The starting design was a nanobody (VHH) set against a largely helical face of a bacterial phosphoenolpyruvate--glycerone phosphotransferase, with its CDR3 running alongside a strand of the enzyme. All structures and outcomes described here were computed, and none was measured experimentally.

Target sequence: MSNVGIVIVSHSADVARGTADMVRQMVGDEVPLAFCGGDPSGGLGTSVETIMQAIDAAWSDSGIAILVDLGGAETNSEMAIEMQPAERRGRIVICNAPVVEGAVMAATEASGGGSLDDVKRTAEELSPG

Starting nanobody sequence: EVQLVESGGGLVQPGRSLTLSCAASGFTFSDSIMTWYRQAPGKQRELVAFISRRGTNYADSVKGRFTISRDNAKNSIYLQMNSLRPEDTALYYCAANVRERGGGIEVVEYWGQGTQVTVSS

Predicted complex (target, then binder):
Amino acid sequence: MSNVGIVIVSHSADVARGTADMVRQMVGDEVPLAFCGGDPSGGLGTSVETIMQAIDAAWSDSGIAILVDLGGAETNSEMAIEMQPAERRGRIVICNAPVVEGAVMAATEASGGGSLDDVKRTAEELSPG
Amino acid sequence: EVQLVESGGGLVQPGRSLTLSCAASGFTFSDSIMTWYRQAPGKQRELVAFISRRGTNYADSVKGRFTISRDNAKNSIYLQMNSLRPEDTALYYCAANVRERGGGIEVVEYWGQGTQVTVSS
């Protein structure tokens, strides 16, 4: 049984990779992790098909938390979820959090065995005291 | 090095059929999502069909007329286009969404150069 998986979606390939590298350094291989970045030469965000492949790559029976950086990528992430089999749809959430900090917080919670709800809540708690 | 090479485009009359091919190399083909897109001059690129391990999906405009298929032994996908219409005229692109290894799994989308389909009397 794997921990909650993390999917990082950014219009910038460098942001996606850098965020994933930081997450991997912090939590190692304990958290399933996939990332994708858009092609800046095309001016488009990450496609629905790319996000679908990332969900499959990081899939966990404990679910998937998605961190996205821009509204276009969020819309495509929602569509990718809708394309999933019905049994998966309830196990995938998009976290309303900045992509870099949110991914770090989500991965930290996931590495401790947190549930999908815990992972989403932790990622979205971005008002430090 | 990832390569995608489309072929099979051409000029055809309305109502006729055409089969496009896309030969792939440089990645683990069976794990990828393979997609046909098309773009007419002055228009936005649009999805035509994709195929994954779980099945196929088609744009509404081509359902019932086009069939995407996959041959893992030949690292190829095909697009069988029946009952062609002038509005199917476009540059058709093959794309692959590939899992690349690393500390986290990167998913990268690769594109071919395209093959032209022209449907005209």

Residues are numbered sequentially along each chain, without an antibody numbering scheme. In CDR3, Ile105 paired its backbone with target Leu33 and Phe35, and Val107 continued the pairing with Phe35. Between them, Glu106 formed a salt bridge with target Arg17. Elsewhere in that loop, Asn97, Glu109 and the backbone of Gly103 hydrogen-bonded to target Thr50, Ser47 and Arg24, respectively.

Binder Asp31, Ile33, Tyr37, Leu47, Phe50 and Arg99 gathered around the target helix that carries Glu49, Met52 and Gln53. From CDR2, Asn57 lay against target Met83 and Arg54 against target Pro85.

## Trial 1: Ile105→Phe

Ile105→Phe in CDR3 ranked worse than the parent, at this point the starting design. The isoleucine side chain had rested against target Ala34 and Ala57 while its backbone paired with the target strand. The variant could not be placed reliably, so its contacts were unknown, but a rigid ring may have been a poor fit beside those alanines.

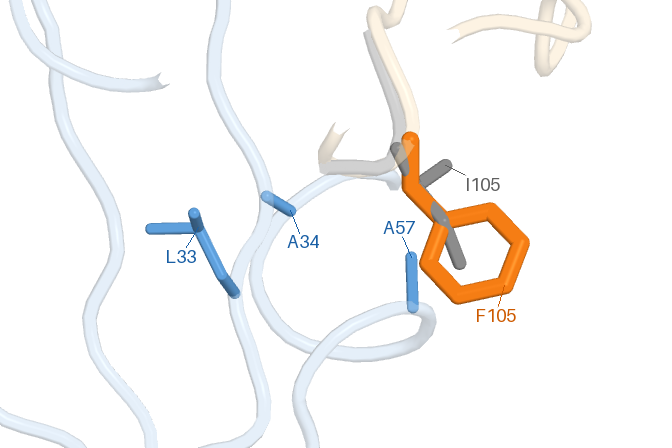
Ile105→Phe is shown with the old side chain in gray, the new one in orange, and target Leu33, Ala34 and Ala57 in blue. Only one of the repeated predictions is pictured each time, with dashes for its possible hydrogen bonds; the discussion ignores those that don't recur across predictions.

## Trial 2: Ile33→Val

In CDR1, Ile33→Val was predicted to diminish binding. The parent's isoleucine lay against target Met52 and Gln53, whereas the valine variant had no dependable binding geometry. Valine keeps the branched shape but is a carbon shorter, and it may have covered the helix less well.

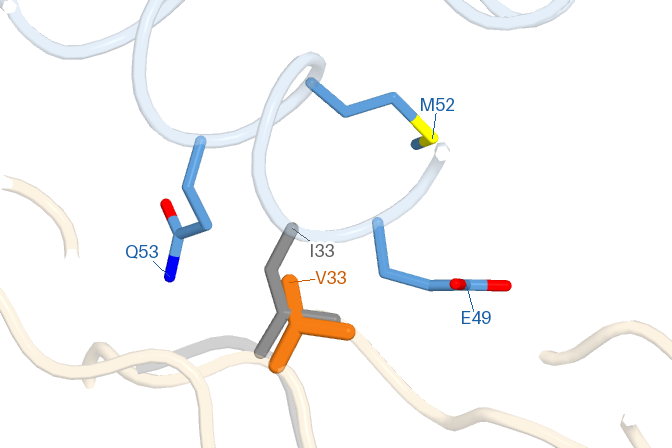
Binder Ile33→Val is shown beside target Glu49, Met52 and Gln53.

## Trial 3: Ile33→Leu

Ile33→Leu was computed to be unfavorable. Its placement was uncertain, leaving no replacement contacts with target Met52 and Gln53 to inspect. Leucine matches isoleucine in size but branches farther from the backbone. Together with the valine result, this suggested that the site was sensitive to both reach and shape.

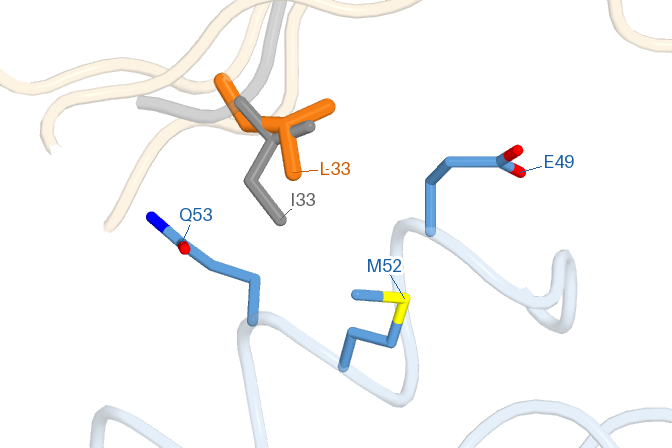
Target Glu49, Met52 and Gln53 are drawn around the Ile33→Leu edit.

## Trial 4: Ser32→Asn

Ser32→Asn in CDR1 ranked about the same as the parent and was not kept. Both serine and asparagine only grazed target Gln53. A hydrogen bond to that glutamine shifted from the backbone of binder Asp31 to that of Ile33, plausibly an even exchange.

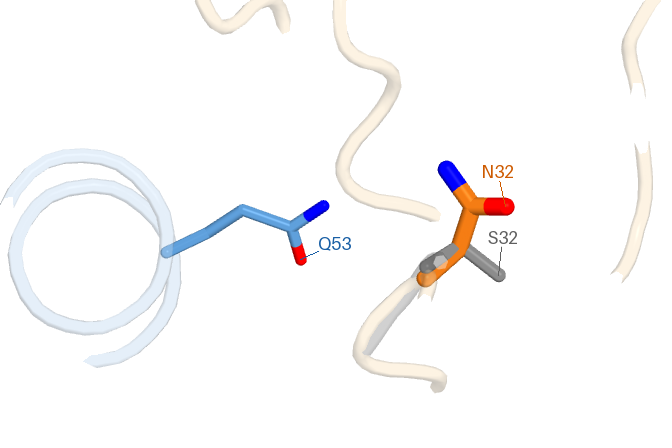
Binder Ser32→Asn appears next to target Gln53.

## Trial 5: Glu106→Ile

With Glu106→Ile in CDR3, the design was expected to be a much weaker binder. Glutamate had formed a salt bridge with target Arg17 and leaned against target Phe35. No trustworthy arrangement emerged for the variant. Isoleucine could offer nonpolar surface to the ring but no charge to the arginine, a likely reason for the drop.

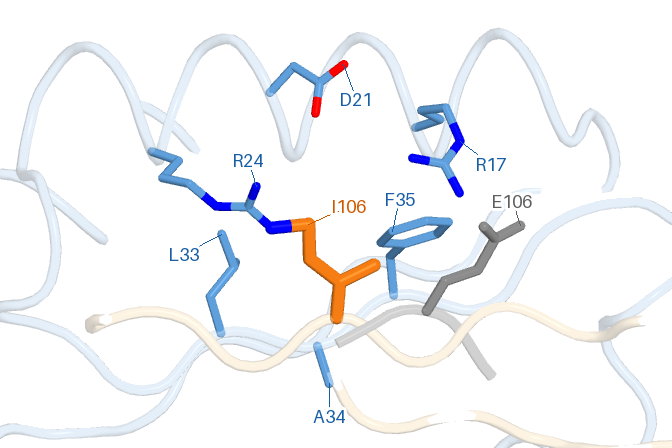
Glu106→Ile is shown with nearby target residues, including Arg17, Asp21, Arg24 and Phe35.

## Trial 6: Phe50→His

Phe50→His in CDR2 was predicted to boost binding, and the variant became the parent. Phenylalanine had contacted target Glu49, Met52 and Met83. Histidine stayed against Glu49 and Met52 and added a hydrogen bond to Glu49, while the Met83 contact lapsed, as did the contact between binder Leu47 and target Glu49. A ring that can donate a hydrogen bond probably suited this partly acidic patch better than a purely nonpolar one.

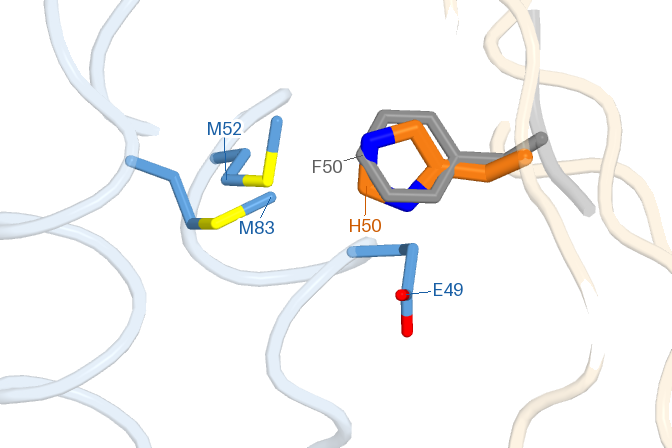
Binder Phe50→His is drawn with target Glu49, Met52 and Met83.

## Trial 7: Asn97→Ile

Asn97→Ile, near the base of CDR3, ranked far worse than the new parent. Asparagine had nestled among target Glu49, Thr50 and Gln53, hydrogen-bonding to Thr50 and, through its backbone, to Gln53. The variant's position on the target was unresolved. An isoleucine side chain cannot bond to the threonine, which may have been the cost.

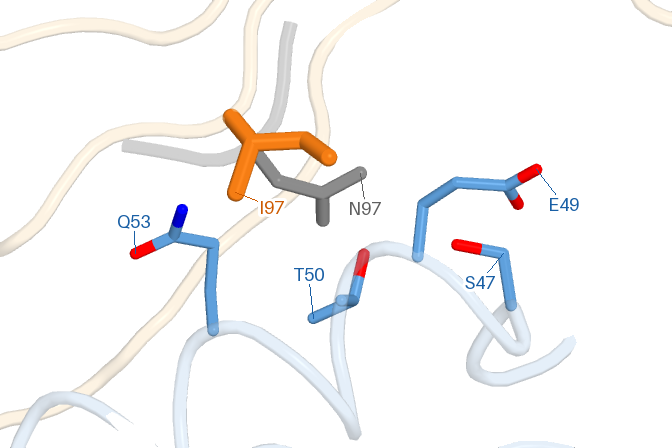
Asn97→Ile appears among target Ser47, Glu49, Thr50 and Gln53.

## Trial 8: Asn57→Tyr

The CDR2 edit Asn57→Tyr was computed to be favorable and was carried forward with His50. Both the old and new residues lay against target Met83, and binder His50 now regained its own contact with that methionine. Aromatic rings often associate well with methionine's polarizable sulfur, so tyrosine may have given it a broader, better-matched surface.

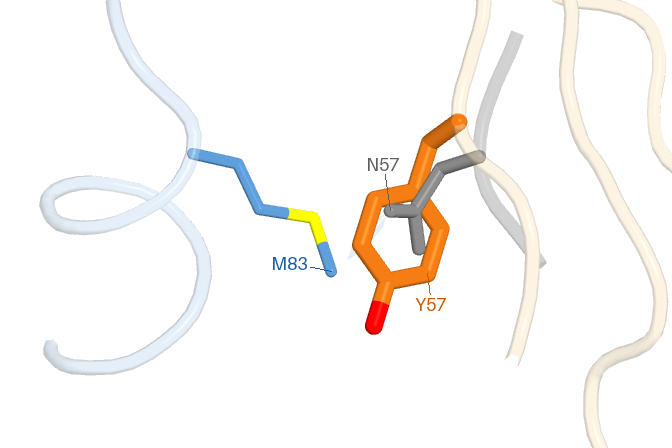
Binder Asn57→Tyr is shown beside target Met83.

## Trial 9: Asp31→Asn

Asp31→Asn in CDR1 was expected to give a weaker binder than the parent, which now held His50 and Tyr57. The backbone hydrogen bond to target Gln53 remained, and binder Asn97 gained a bond to the backbone of target Thr50. These contacts did not explain the decline, although the lost negative charge may have mattered.

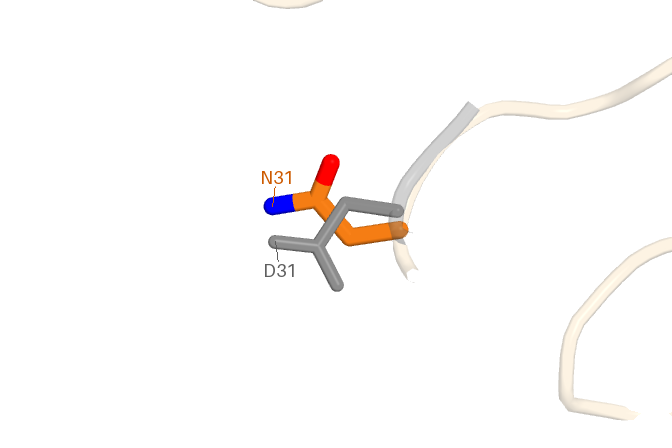
Asp31→Asn is shown with no target residue near enough to draw.

## Trial 10: Ile105→Trp

Ile105→Trp was predicted to diminish binding sharply. The parent's isoleucine fitted against target Ala34 and Ala57, but the tryptophan variant could not be positioned with confidence. As with phenylalanine, a bulky ring may have been hard to accommodate while the backbone stayed paired with target Leu33 and Phe35.

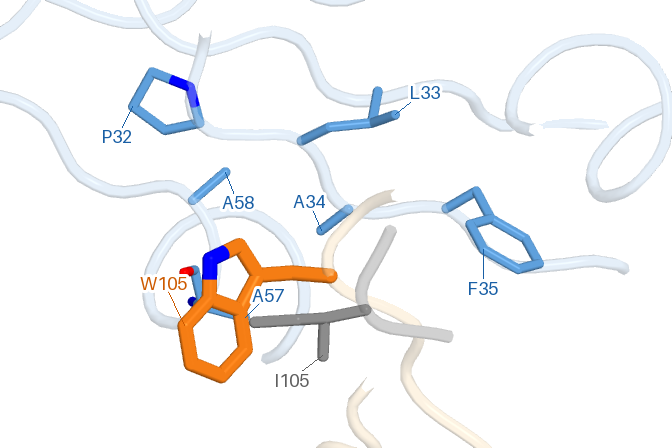
The Ile105→Trp variant is laid onto the earlier design's pose, near target Leu33, Ala34, Phe35 and Ala57.

## Trial 11: Ile105→Leu

The Ile105→Leu variant ranked far worse. Leucine left target Ala34 and Ala57 for Ala20, Arg24, Leu33 and Phe35, keeping the backbone pairing with Phe35 but losing it with Leu33. Binder Arg99 gave up its contact with target Gln53 and bonded to the backbones of target Leu33 and Ala57.

Target Gln53 also traded a bond from the backbone of binder Asn97 for one from Ile33, and binder Thr35 lost contact with target Glu49. So wide a rearrangement from an isomer suggested that isoleucine's particular shape helped seat the loop.

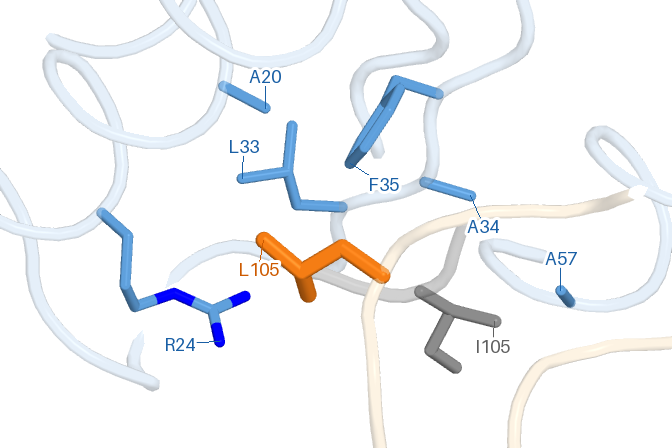
Ile105→Leu is drawn with target Ala20, Arg24, Leu33, Ala34, Phe35 and Ala57.

## Trial 12: Gly102→Ala

Gly102→Ala in CDR3 was computed to be strongly unfavorable. Glycine had only brushed target Arg24, and alanine made no lasting contact. Farther along the loop, however, binder Ile105 lost its backbone bond to target Leu33 and moved from target Ala34 and Ala57 onto Leu33 and Phe35. Glycine allows backbone angles that are costly for alanine, and the loop may have needed them to position Ile105.

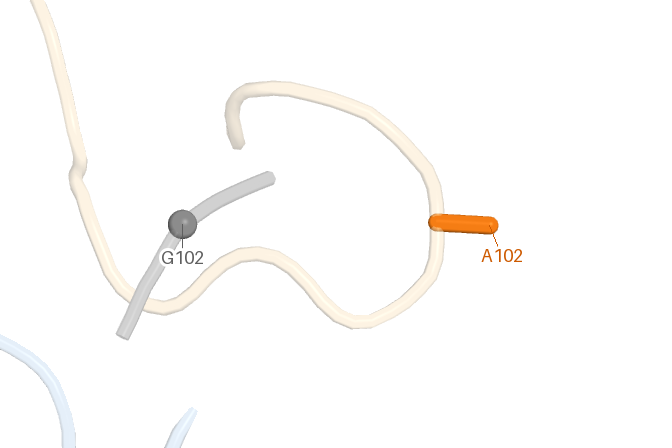
Gly102→Ala is shown with the old binder laid onto the new pose and no target residue close enough to draw.

## Trial 13: Asp31→Ala

A much weaker binder was expected from Asp31→Ala. The backbone bond to target Gln53 again survived, and the only contact lost was between binder Thr35 and target Glu49, which hardly explained so large a change. Both replacements at this position removed the carboxylate, hinting at a role in longer-range electrostatics or in shaping CDR1.

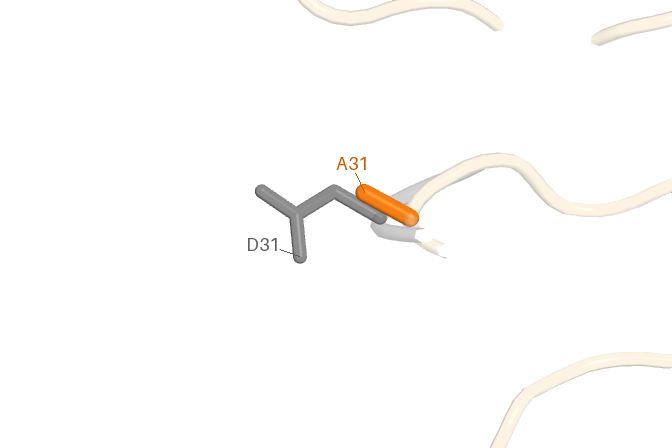
Binder Asp31→Ala appears without target residues, as none lies within drawing range.

## Trial 14: Glu106→Tyr

Glu106→Tyr was predicted to diminish binding greatly. Tyrosine lay against target Arg17, Phe35 and Cys36, but the salt bridge was gone. Elsewhere, binder Asn97 gained a bond to the backbone of target Thr50, and binder Thr35 parted from target Glu49. Taken with the isoleucine trial, this suggested that neutral surface could not substitute for a charged partner to Arg17.

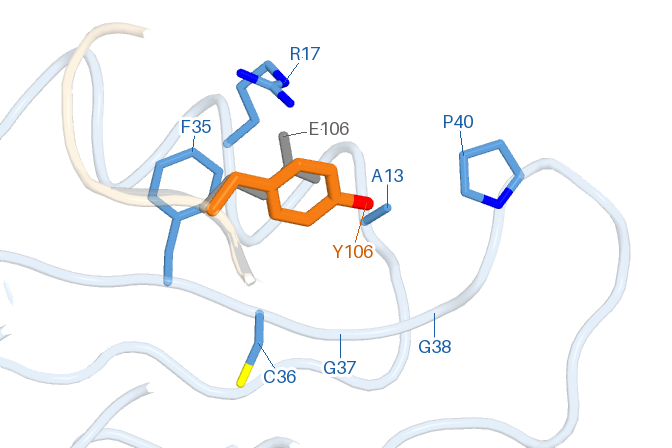
Glu106→Tyr is shown among target residues that include Arg17, Phe35 and Cys36.

## Trial 15: Glu109→Gln

Glu109→Gln, toward the end of CDR3, ranked far worse than the parent. Glutamine kept the hydrogen bond to target Ser47 and removed a negative charge close to target Glu49, so the contacts did not account for the result. A carboxylate may accept that bond more strongly than an amide does, or it may have helped organize the binder's own loop.

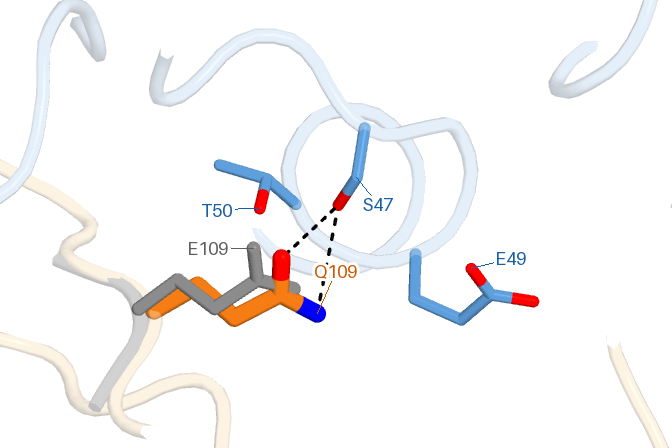
Target Ser47, Glu49 and Thr50 are drawn beside Glu109→Gln.

## Trial 16: Asn97→Thr

Asn97→Thr was computed to be highly unfavorable. Threonine preserved the contacts with target Glu49, Thr50 and Gln53, including the backbone bond to Gln53, but lost the hydrogen bond to Thr50. Its hydroxyl sits closer to the backbone than asparagine's amide, so it probably lacked the reach or orientation for that bond despite being polar.

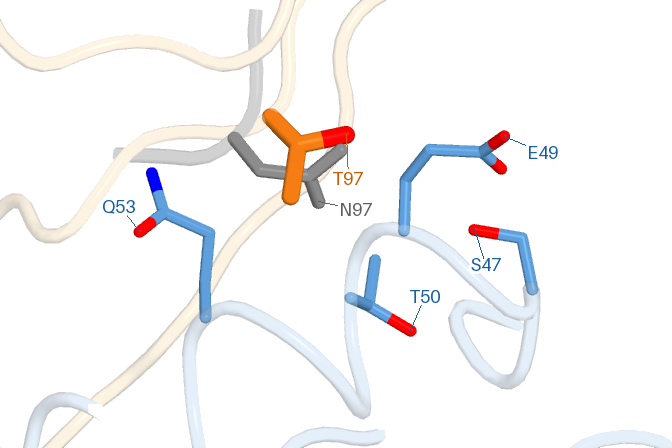
Binder Asn97→Thr is shown with target Ser47, Glu49, Thr50 and Gln53.

## Trial 17: Asn97→Leu

The design carrying Asn97→Leu was expected to be a far weaker binder. It yielded no reliable complex to compare with the parent. Leucine resembles asparagine in outline but has no polar side-chain atoms. All the replacements tried here were therefore consistent with a need for the hydrogen bond to target Thr50.

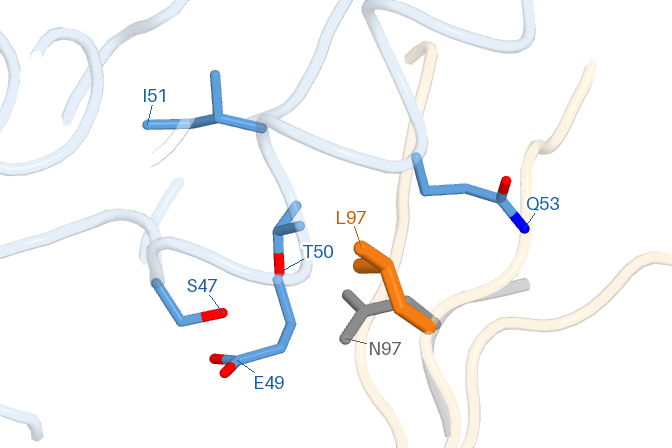
The Asn97→Leu variant is laid onto the earlier design's pose, near target Glu49, Thr50 and Gln53.

## Trial 18: Gly103→Pro

Gly103→Pro in CDR3 was predicted to boost binding greatly and was kept. In the parent, glycine only skimmed target Ala20, Asp21, Arg24, Leu33 and Phe35. Proline settled against target Arg17, Ala20, Asp21 and Phe35, while binder Asn97 lost its contact with target Glu49. The ring probably filled space between the target's helix and strand, and its restricted backbone may also have lowered the cost of ordering the loop.

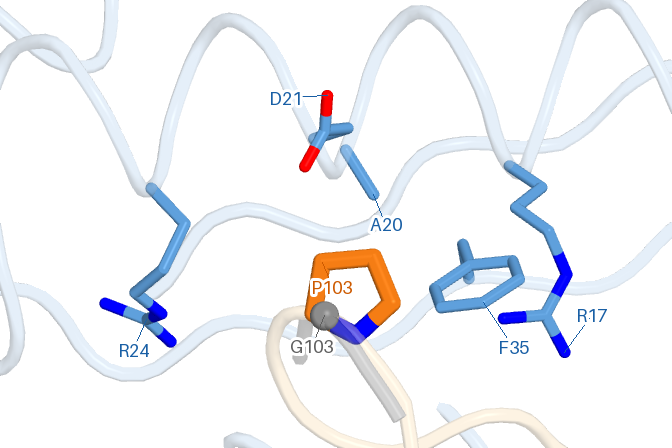
Gly103→Pro is drawn with target Arg17, Ala20, Asp21, Arg24 and Phe35.

## The final design

The best design combined Phe50→His, Asn57→Tyr and Gly103→Pro. It ranked far better than the start, and its interface was predicted with confidence.

Final nanobody sequence: EVQLVESGGGLVQPGRSLTLSCAASGFTFSDSIMTWYRQAPGKQRELVAHISRRGTYYADSVKGRFTISRDNAKNSIYLQMNSLRPEDTALYYCAANVRERGPGIEVVEYWGQGTQVTVSS

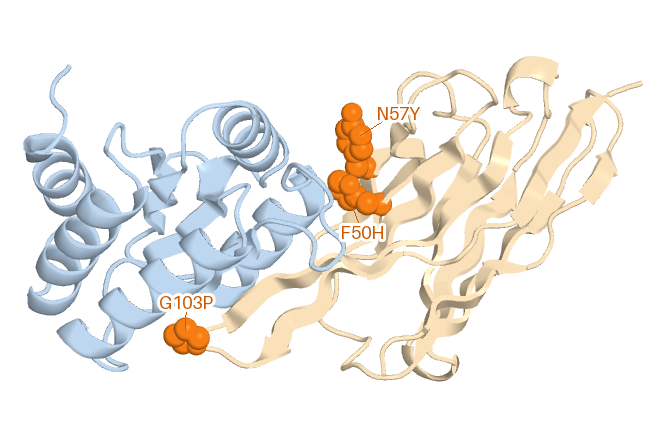
The whole final complex is shown with the target in pale blue, the binder in pale orange, and the side chains that differ from the start as orange spheres.

## What this target wants from a binder

The predictions favored a CDR3 that paired with the target's Leu33 to Phe35 strand through the backbones of binder Ile105 and Val107. They preferred isoleucine at binder position 105, against target Ala34 and Ala57, and glutamate at 106, opposite target Arg17. Just before this stretch, the favored combination was a flexible glycine at 102 and a proline at 103 that reached target Ala20 and Phe35.

Around the target helix bearing Glu49 to Gln53, they favored binder Ile33 for nonpolar cover, the amide of Asn97 for bonding to target Thr50, and the polar ring of His50 for bonding to target Glu49. An aromatic side chain at binder position 57 suited target Met83.

The predictions argued against aromatic rings or leucine at binder position 105, shorter or differently branched side chains at 33, and replacements at 97 that gave up the hydrogen bond. They also disfavored neutralizing binder Asp31, Glu106 or Glu109, even where the residue bonded only through its backbone or sat near a like charge.